# Editing a minibinder against ribosomal protein bL27

Our target was large ribosomal subunit protein bL27: MATKKSGGSSSNGRDSRGRRLGVKKFGSELVIPGNIIIRQRGTRYHPGRNVGMGKDHTIFSKIAGVVCFRKRTGGKVFVDVVPQSCLSSV

Our starting binder had 87 residues: SEFERLRAINDKKQAELNEAVDEAYAKRKKSKKVRKKARKKAKKRYKEKAKASKKFLNFLKKNPKYKIEAESAKIYLEIILEDLKAQ

In silico complex, binder last:
Amino acid sequence: MATKKSGGSSSNGRDSRGRRLGVKKFGSELVIPGNIIIRQRGTRYHPGRNVGMGKDHTIFSKIAGVVCFRKRTGGKVFVDVVPQSCLSSV
Amino acid sequence: SEFERLRAINDKKQAELNEAVDEAYAKRKKSKKVRKKARKKAKKRYKEKAKASKKFLNFLKKNPKYKIEAESAKIYLEIILEDLKAQ
Repeated sequence: MATKKSGGSSSNGRDSRGRRLGVKKFGSELVIPGNIIIRQRGTRYHPGRNVGMGKDHTIFSKIAGVVCFRKRTGGKVFVDVVPQSCLSSV
Repeated sequence: SEFERLRAINDKKQAELNEAVDEAYAKRKKSKKVRKKARKKAKKRYKEKAKASKKFLNFLKKNPKYKIEAESAKIYLEIILEDLKAQ
């Protein structure tokens, strides 16, 4: 039987990339490189380990791992991505 | 495992919340009735996500091996609850 190679699996196209702000990944959620963790207008949240920030202040993961939120001096919230191997060693 | 089961539930609720927020934004220039319905849906998803997040945090707090995960989940829960209040 011919397998239907579908056009349906390419779920793209119309990108409504207006700013839909907010935290998009929760703590302990698994992510891969490029996953968006936070969309923000300013630097309400800050990139930590293994996390980058784009020109639009979007916070994204640089590696595969687990999202980790932490607070620093002054109450600022930082976002890290921790490699899953570090957590599984526990 | 129960950890993985609760994480999967939270992943699903996060995706549902993200979708509702996107929908509310997409409909922001529609009629007042349409906008109100979309915002009501997004608020419902925030409440569901907050509930799932509280359950996950409570589970994590019961086992010392999840100390780091519990701390992170507590901070996330604070964030989502503030966002819910702003709805």

Let's begin with the site. The binder's three helices met a target loop bearing V23 and F26, and strands bearing S28 and F69. Nearby lay the target's basic R20, R44 and K71 and acidic E29. All structures and binding effects here were computed, not measured.

Each design was made from, and compared with, the best so far, which I'll call the baseline.

## D22Y/I79V

Binder D22, in helix 1, grazed target R20 and K24, while I79, in helix 3, rested against target V23, Y45 and F69. With both edits present, the predicted hold loosened sharply. No reliable pose emerged, and either edit could have been responsible.

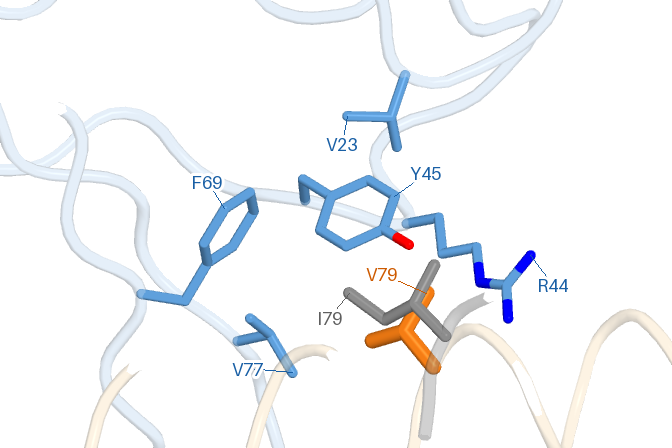
I79V beside target V23, Y45 and F69, with the old side chain gray, the new orange and target residues blue. In every panel, a dashed line is a polar contact in that particular model; the text counts only contacts that most of the models share.

## D22F/E78N

Here D22 again became aromatic, and helix 3's E78, which formed a salt bridge with target K71, became neutral. In prediction, this binder fell far below the baseline. Its placement was uncertain, so losing the charge pair was only one possible cause.

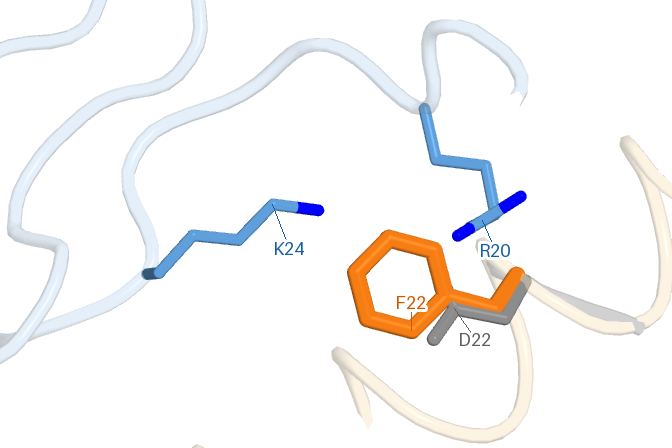
D22F, laid onto the earlier pose, near target R20 and K24.

## Y25R/I79V

Helix 1's Y25 lay against target G18, R19 and R20, and its replacement came with the same shortening of I79. The pair seemed strongly unfavorable to predicted binding. There was no dependable pose, though valine may have underfilled the hydrophobic patch that isoleucine covered.

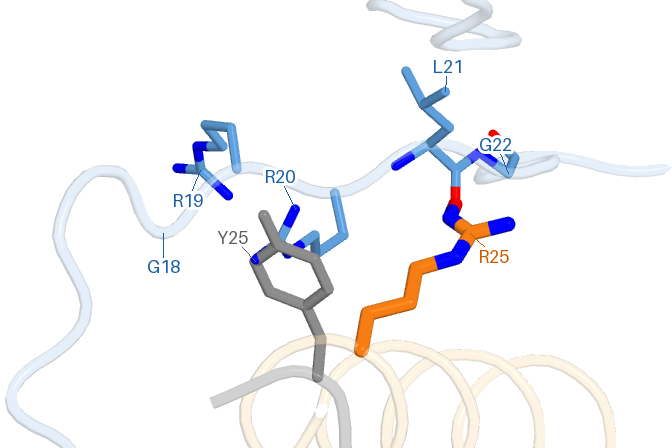
Y25R beside target G18, R19 and R20.

## I68V/S72K

In helix 3, I68 brushed target C68, while S72 sat against target C68 and F69, hydrogen-bonding to the latter's backbone. Computed engagement was greatly reduced. No convincing pose remained; perhaps lysine was too long for serine's place against the strand, although its effect was not isolated.

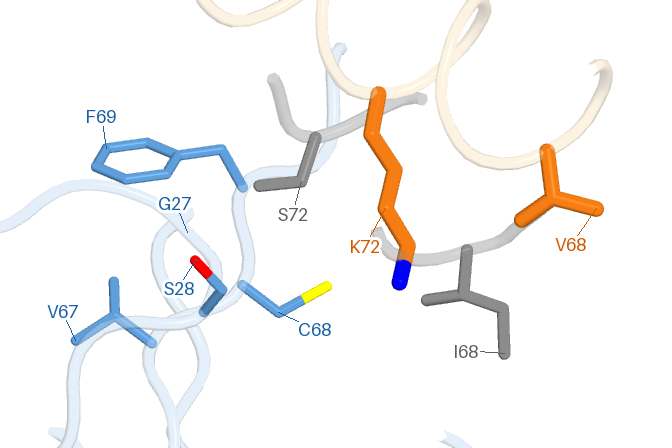
S72K and I68V near target V67, C68 and F69.

## V21L

Binder V21, in helix 1, scarcely reached target L21 and K24. With leucine there, the modelled hold loosened. The new side chain met target R20, but binder R7 lost its packing against target F26, as did binder Q14 against target K24. The added bulk may have shifted the helix.

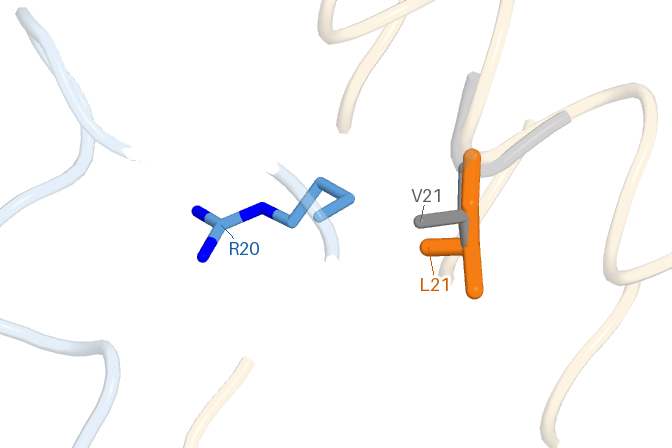
V21L near target R20, with the old binder laid onto the new pose.

## A26E/N63Q

Neither A26, in helix 1, nor N63, in a loop, touched the target consistently. This binder was predicted to outperform the baseline, and replaced it. Binder E26 formed a salt bridge with target R20, while Q63 found no regular partner. Complementary charge was a plausible reason, though neither edit was tested alone.

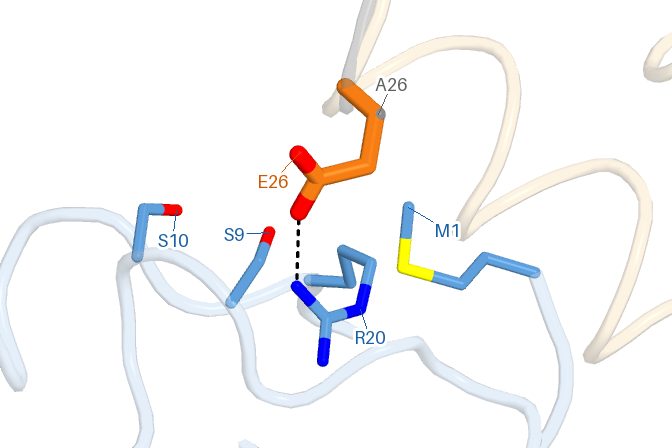
A26E near target S9, S10 and R20, with the old binder laid onto the new pose.

## Q14F/K65Q

Helix 1's Q14 hydrogen-bonded to the target's V23 backbone and lay against its K24 and F26; binder loop residue K65 skimmed target S89. Together, the edits appeared highly unfavorable to predicted binding. No trustworthy pose resulted. Phenylalanine's inability to supply glutamine's hydrogen bond may have contributed.

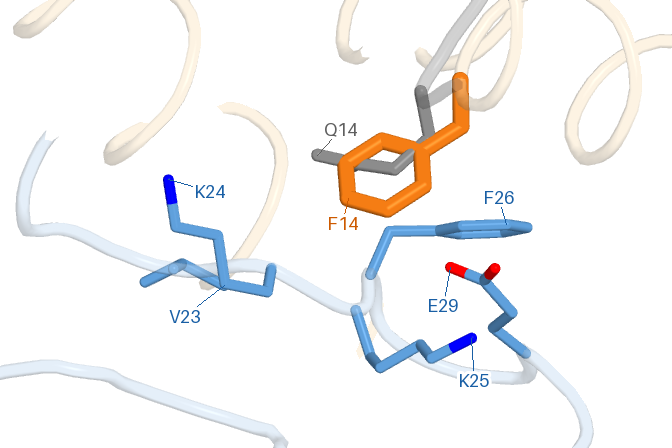
Q14F beside target V23, K24 and F26.

## E16K/L57Y

E16, in helix 1, and L57, in helix 2, had no lasting target contacts. Computed engagement improved, and both edits were carried forward. Neither new residue settled against the target, so the contacts left this gain unexplained.

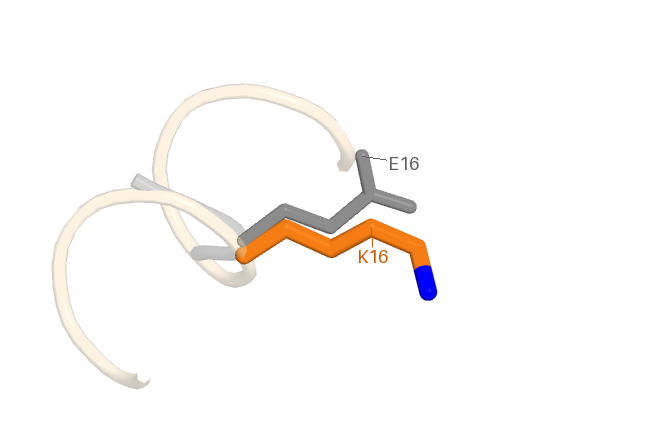
E16K, with no target residue close enough to draw.

## F3Y/S72N

Helix 1's F3 lightly touched target S28, and S72, remember, bonded to the backbone of target F69. Once both were changed, the expected hold weakened greatly, with no reliable pose. Both replacements of S72 were larger, suggesting limited room, but each came with another edit.

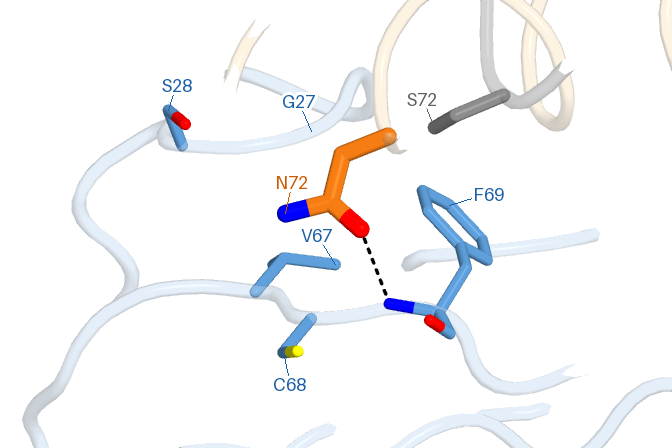
S72N beside target C68 and F69.

## D11A

D11, in helix 1, leaned on target F26 and placed its negative charge near target E29. Assessed computationally, the alanine design beat the baseline and took its place. A11 kept the F26 contact, and binder Q14 gained packing against target K25. Removing repulsion between the acids probably helped.

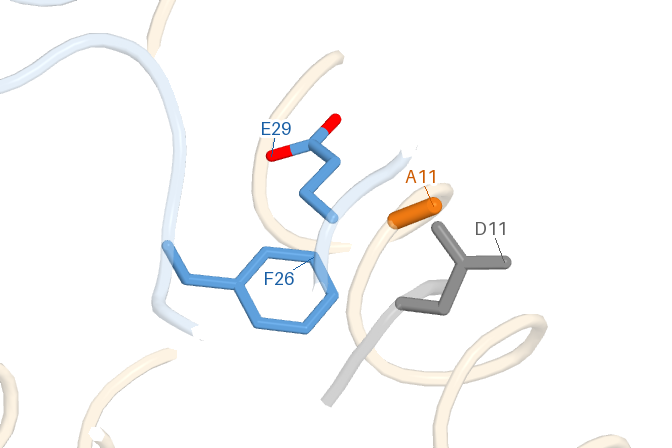
D11A beside target F26 and E29.

## K29Y

K29 sat in a binder loop without a regular target partner. Tyrosine seemed inconsequential for predicted binding and was not kept. It found no partner either, which likely explained the indifference.

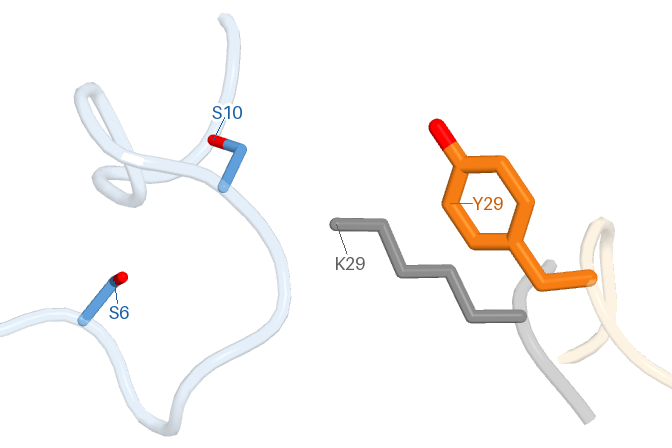
K29Y near target S6 and S10.

## Y76I

Helix 3's Y76 nestled against target V23, F26 and F69. The edit's effect on modelled engagement was a large reduction. Isoleucine kept the two phenylalanine contacts but lost V23, while binder R7, Q14 and K49 lost packing against target L30, K25 and F26, respectively. Tyrosine's broad ring apparently helped seat the wider interface.

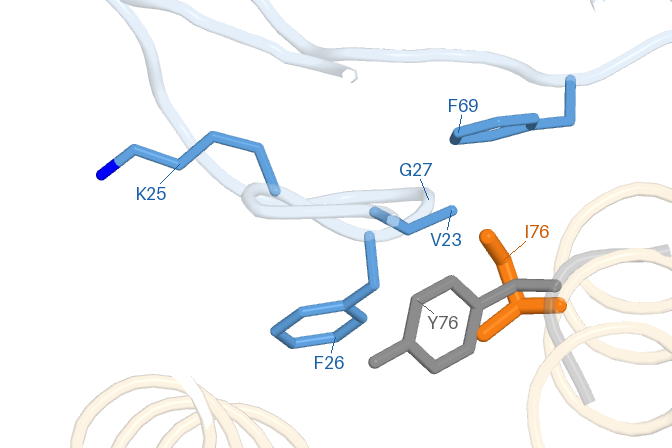
Y76I among target V23, F26 and F69.

## Y25S/E69G

By now, binder Y25 hydrogen-bonded to the target backbone at S16 and R17 and lay against R19 and R20. Helix 3's E69 grazed target S28, L87 and S88. With both edits, the predicted hold stayed about the same, and the baseline stood.

Serine bonded to the target backbone at R19 and R20, glycine made only glancing contacts, and binder D22 gained a salt bridge with target K24. New interactions may have offset those lost.

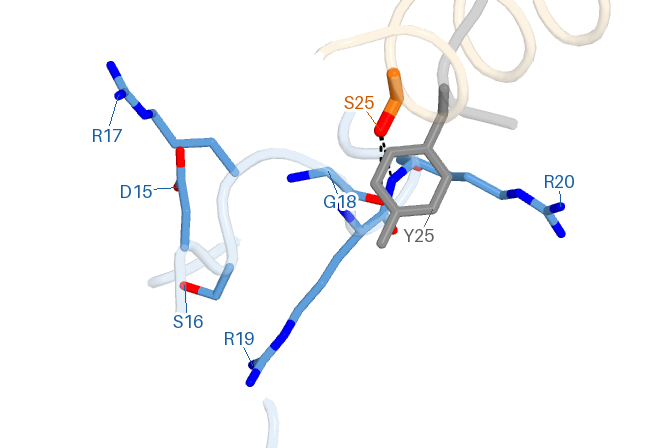
Y25S beside target S16, R17, R19 and R20.

## Y25R

This design replaced the same tyrosine, with its contacts along target S16 to R20, and nothing else. It performed like the baseline in prediction and was set aside. Arginine made no persistent contact; binder D22 again paired with target K24, while binder Q14 lost target K25. This tolerance pointed toward I79V as the problem in Y25R/I79V, although the baseline had since changed.

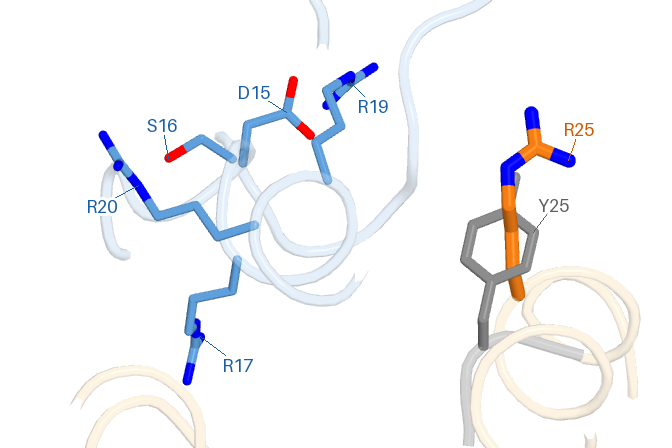
Y25R near target S16, R17, R19 and R20.

## F3S/K49R

Binder F3 now rested on target S89, and helix 2's K49 on target F26. The pair appeared unfavorable to computed binding. Serine had no stable contact, arginine only brushed F26, and binder R7 lost target L30. Reduced packing was the likely cost, with each edit's share unknown.

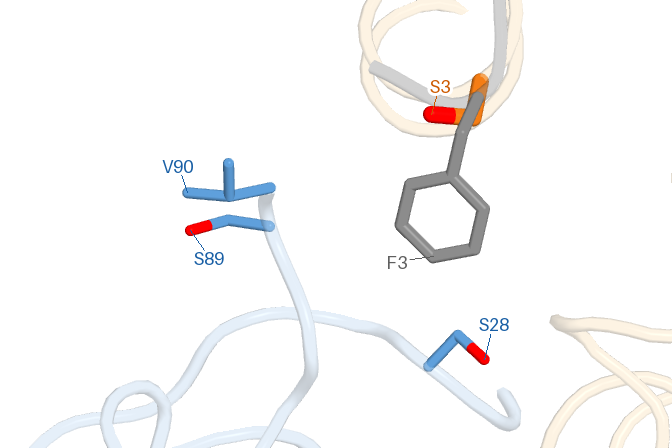
F3S near target S28, S89 and V90.

## F56Y

Helix 2's F56 lay against target F26 and S28. Predicted engagement declined with this edit. Tyrosine retained F26 but lost S28, and binder Q14 lost target K25. The extra hydroxyl may have fitted poorly in a closely packed spot.

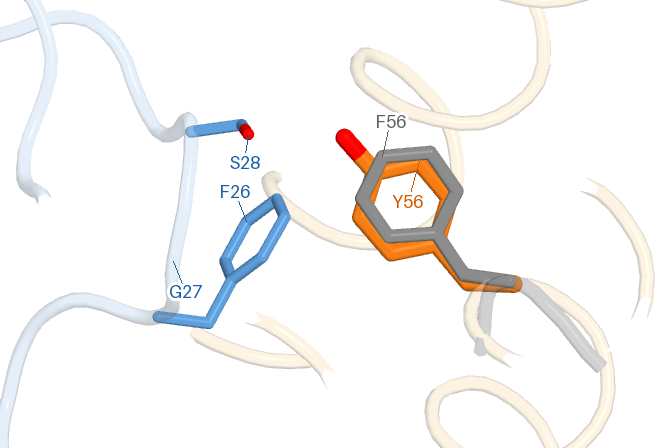
F56Y beside target F26, G27 and S28.

## A11V/K29A

Binder A11 touched target F26, while the loop's K29 still lacked a partner. With these edits, the modelled hold changed little, so the baseline remained. Valine reached target F26 and E29, and A29 made no lasting contact. This fitted the idea that losing the charge at binder position 11 mattered more than exact size.

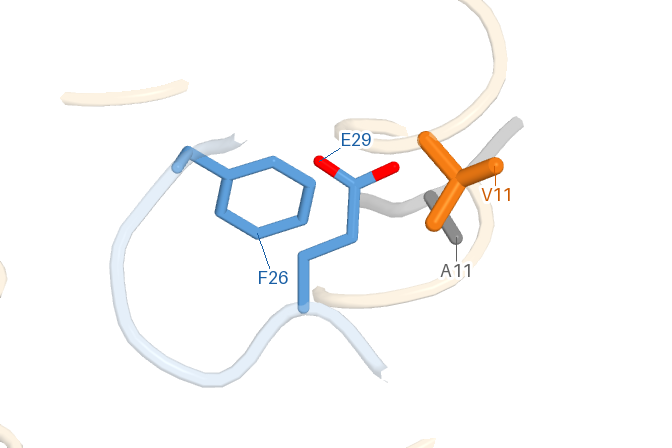
A11V beside target F26 and E29.

## What this target wants from a binder

The best design carried D11A/E16K/A26E/L57Y/N63Q: SEFERLRAINAKKQAKLNEAVDEAYEKRKKSKKVRKKARKKAKKRYKEKAKASKKFYNFLKKQPKYKIEAESAKIYLEIILEDLKAQ

It was predicted to bind far better than the starting design, with a confidently modelled interface.

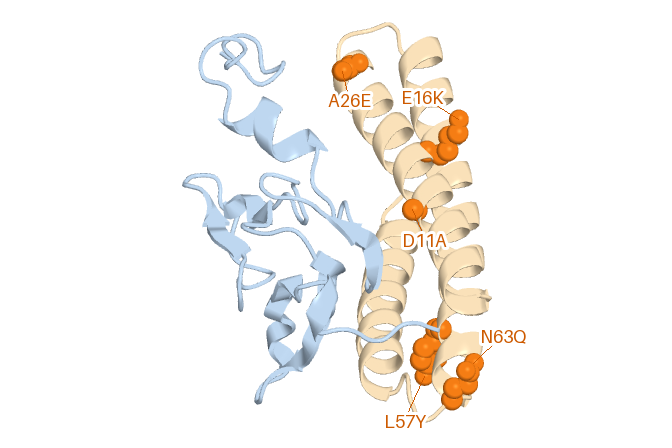
The final complex, with the target pale blue, the binder pale orange and side chains that differ from the start as orange spheres.

So, what should you take away? The predictions favored close packing around target V23, F26 and F69. Single edits supported the binder's tyrosine at 76 and phenylalanine at 56; paired edits suggested keeping isoleucine at 79. Binder R7, N10 and K49 also surrounded target F26, and binder I75 covered the strands near F69.

Around that core, the favored designs used polar side chains to hold the target's backbone: binder R7, Q14, N18 and S72 bonded to target S28, V23, K24 and F69, respectively. They also placed a small, uncharged residue at binder position 11, near target E29, and kept an acid at 78, opposite target K71. An acid at binder position 26 may have helped, although its salt bridge was not among the final contacts.

The predictions tolerated changes at binder positions 25 and 29. They argued against shrinking Y76, adding a hydroxyl to F56, enlarging V21 or leaving an acid at 11, and, less certainly, against bulkier replacements for Q14 and S72.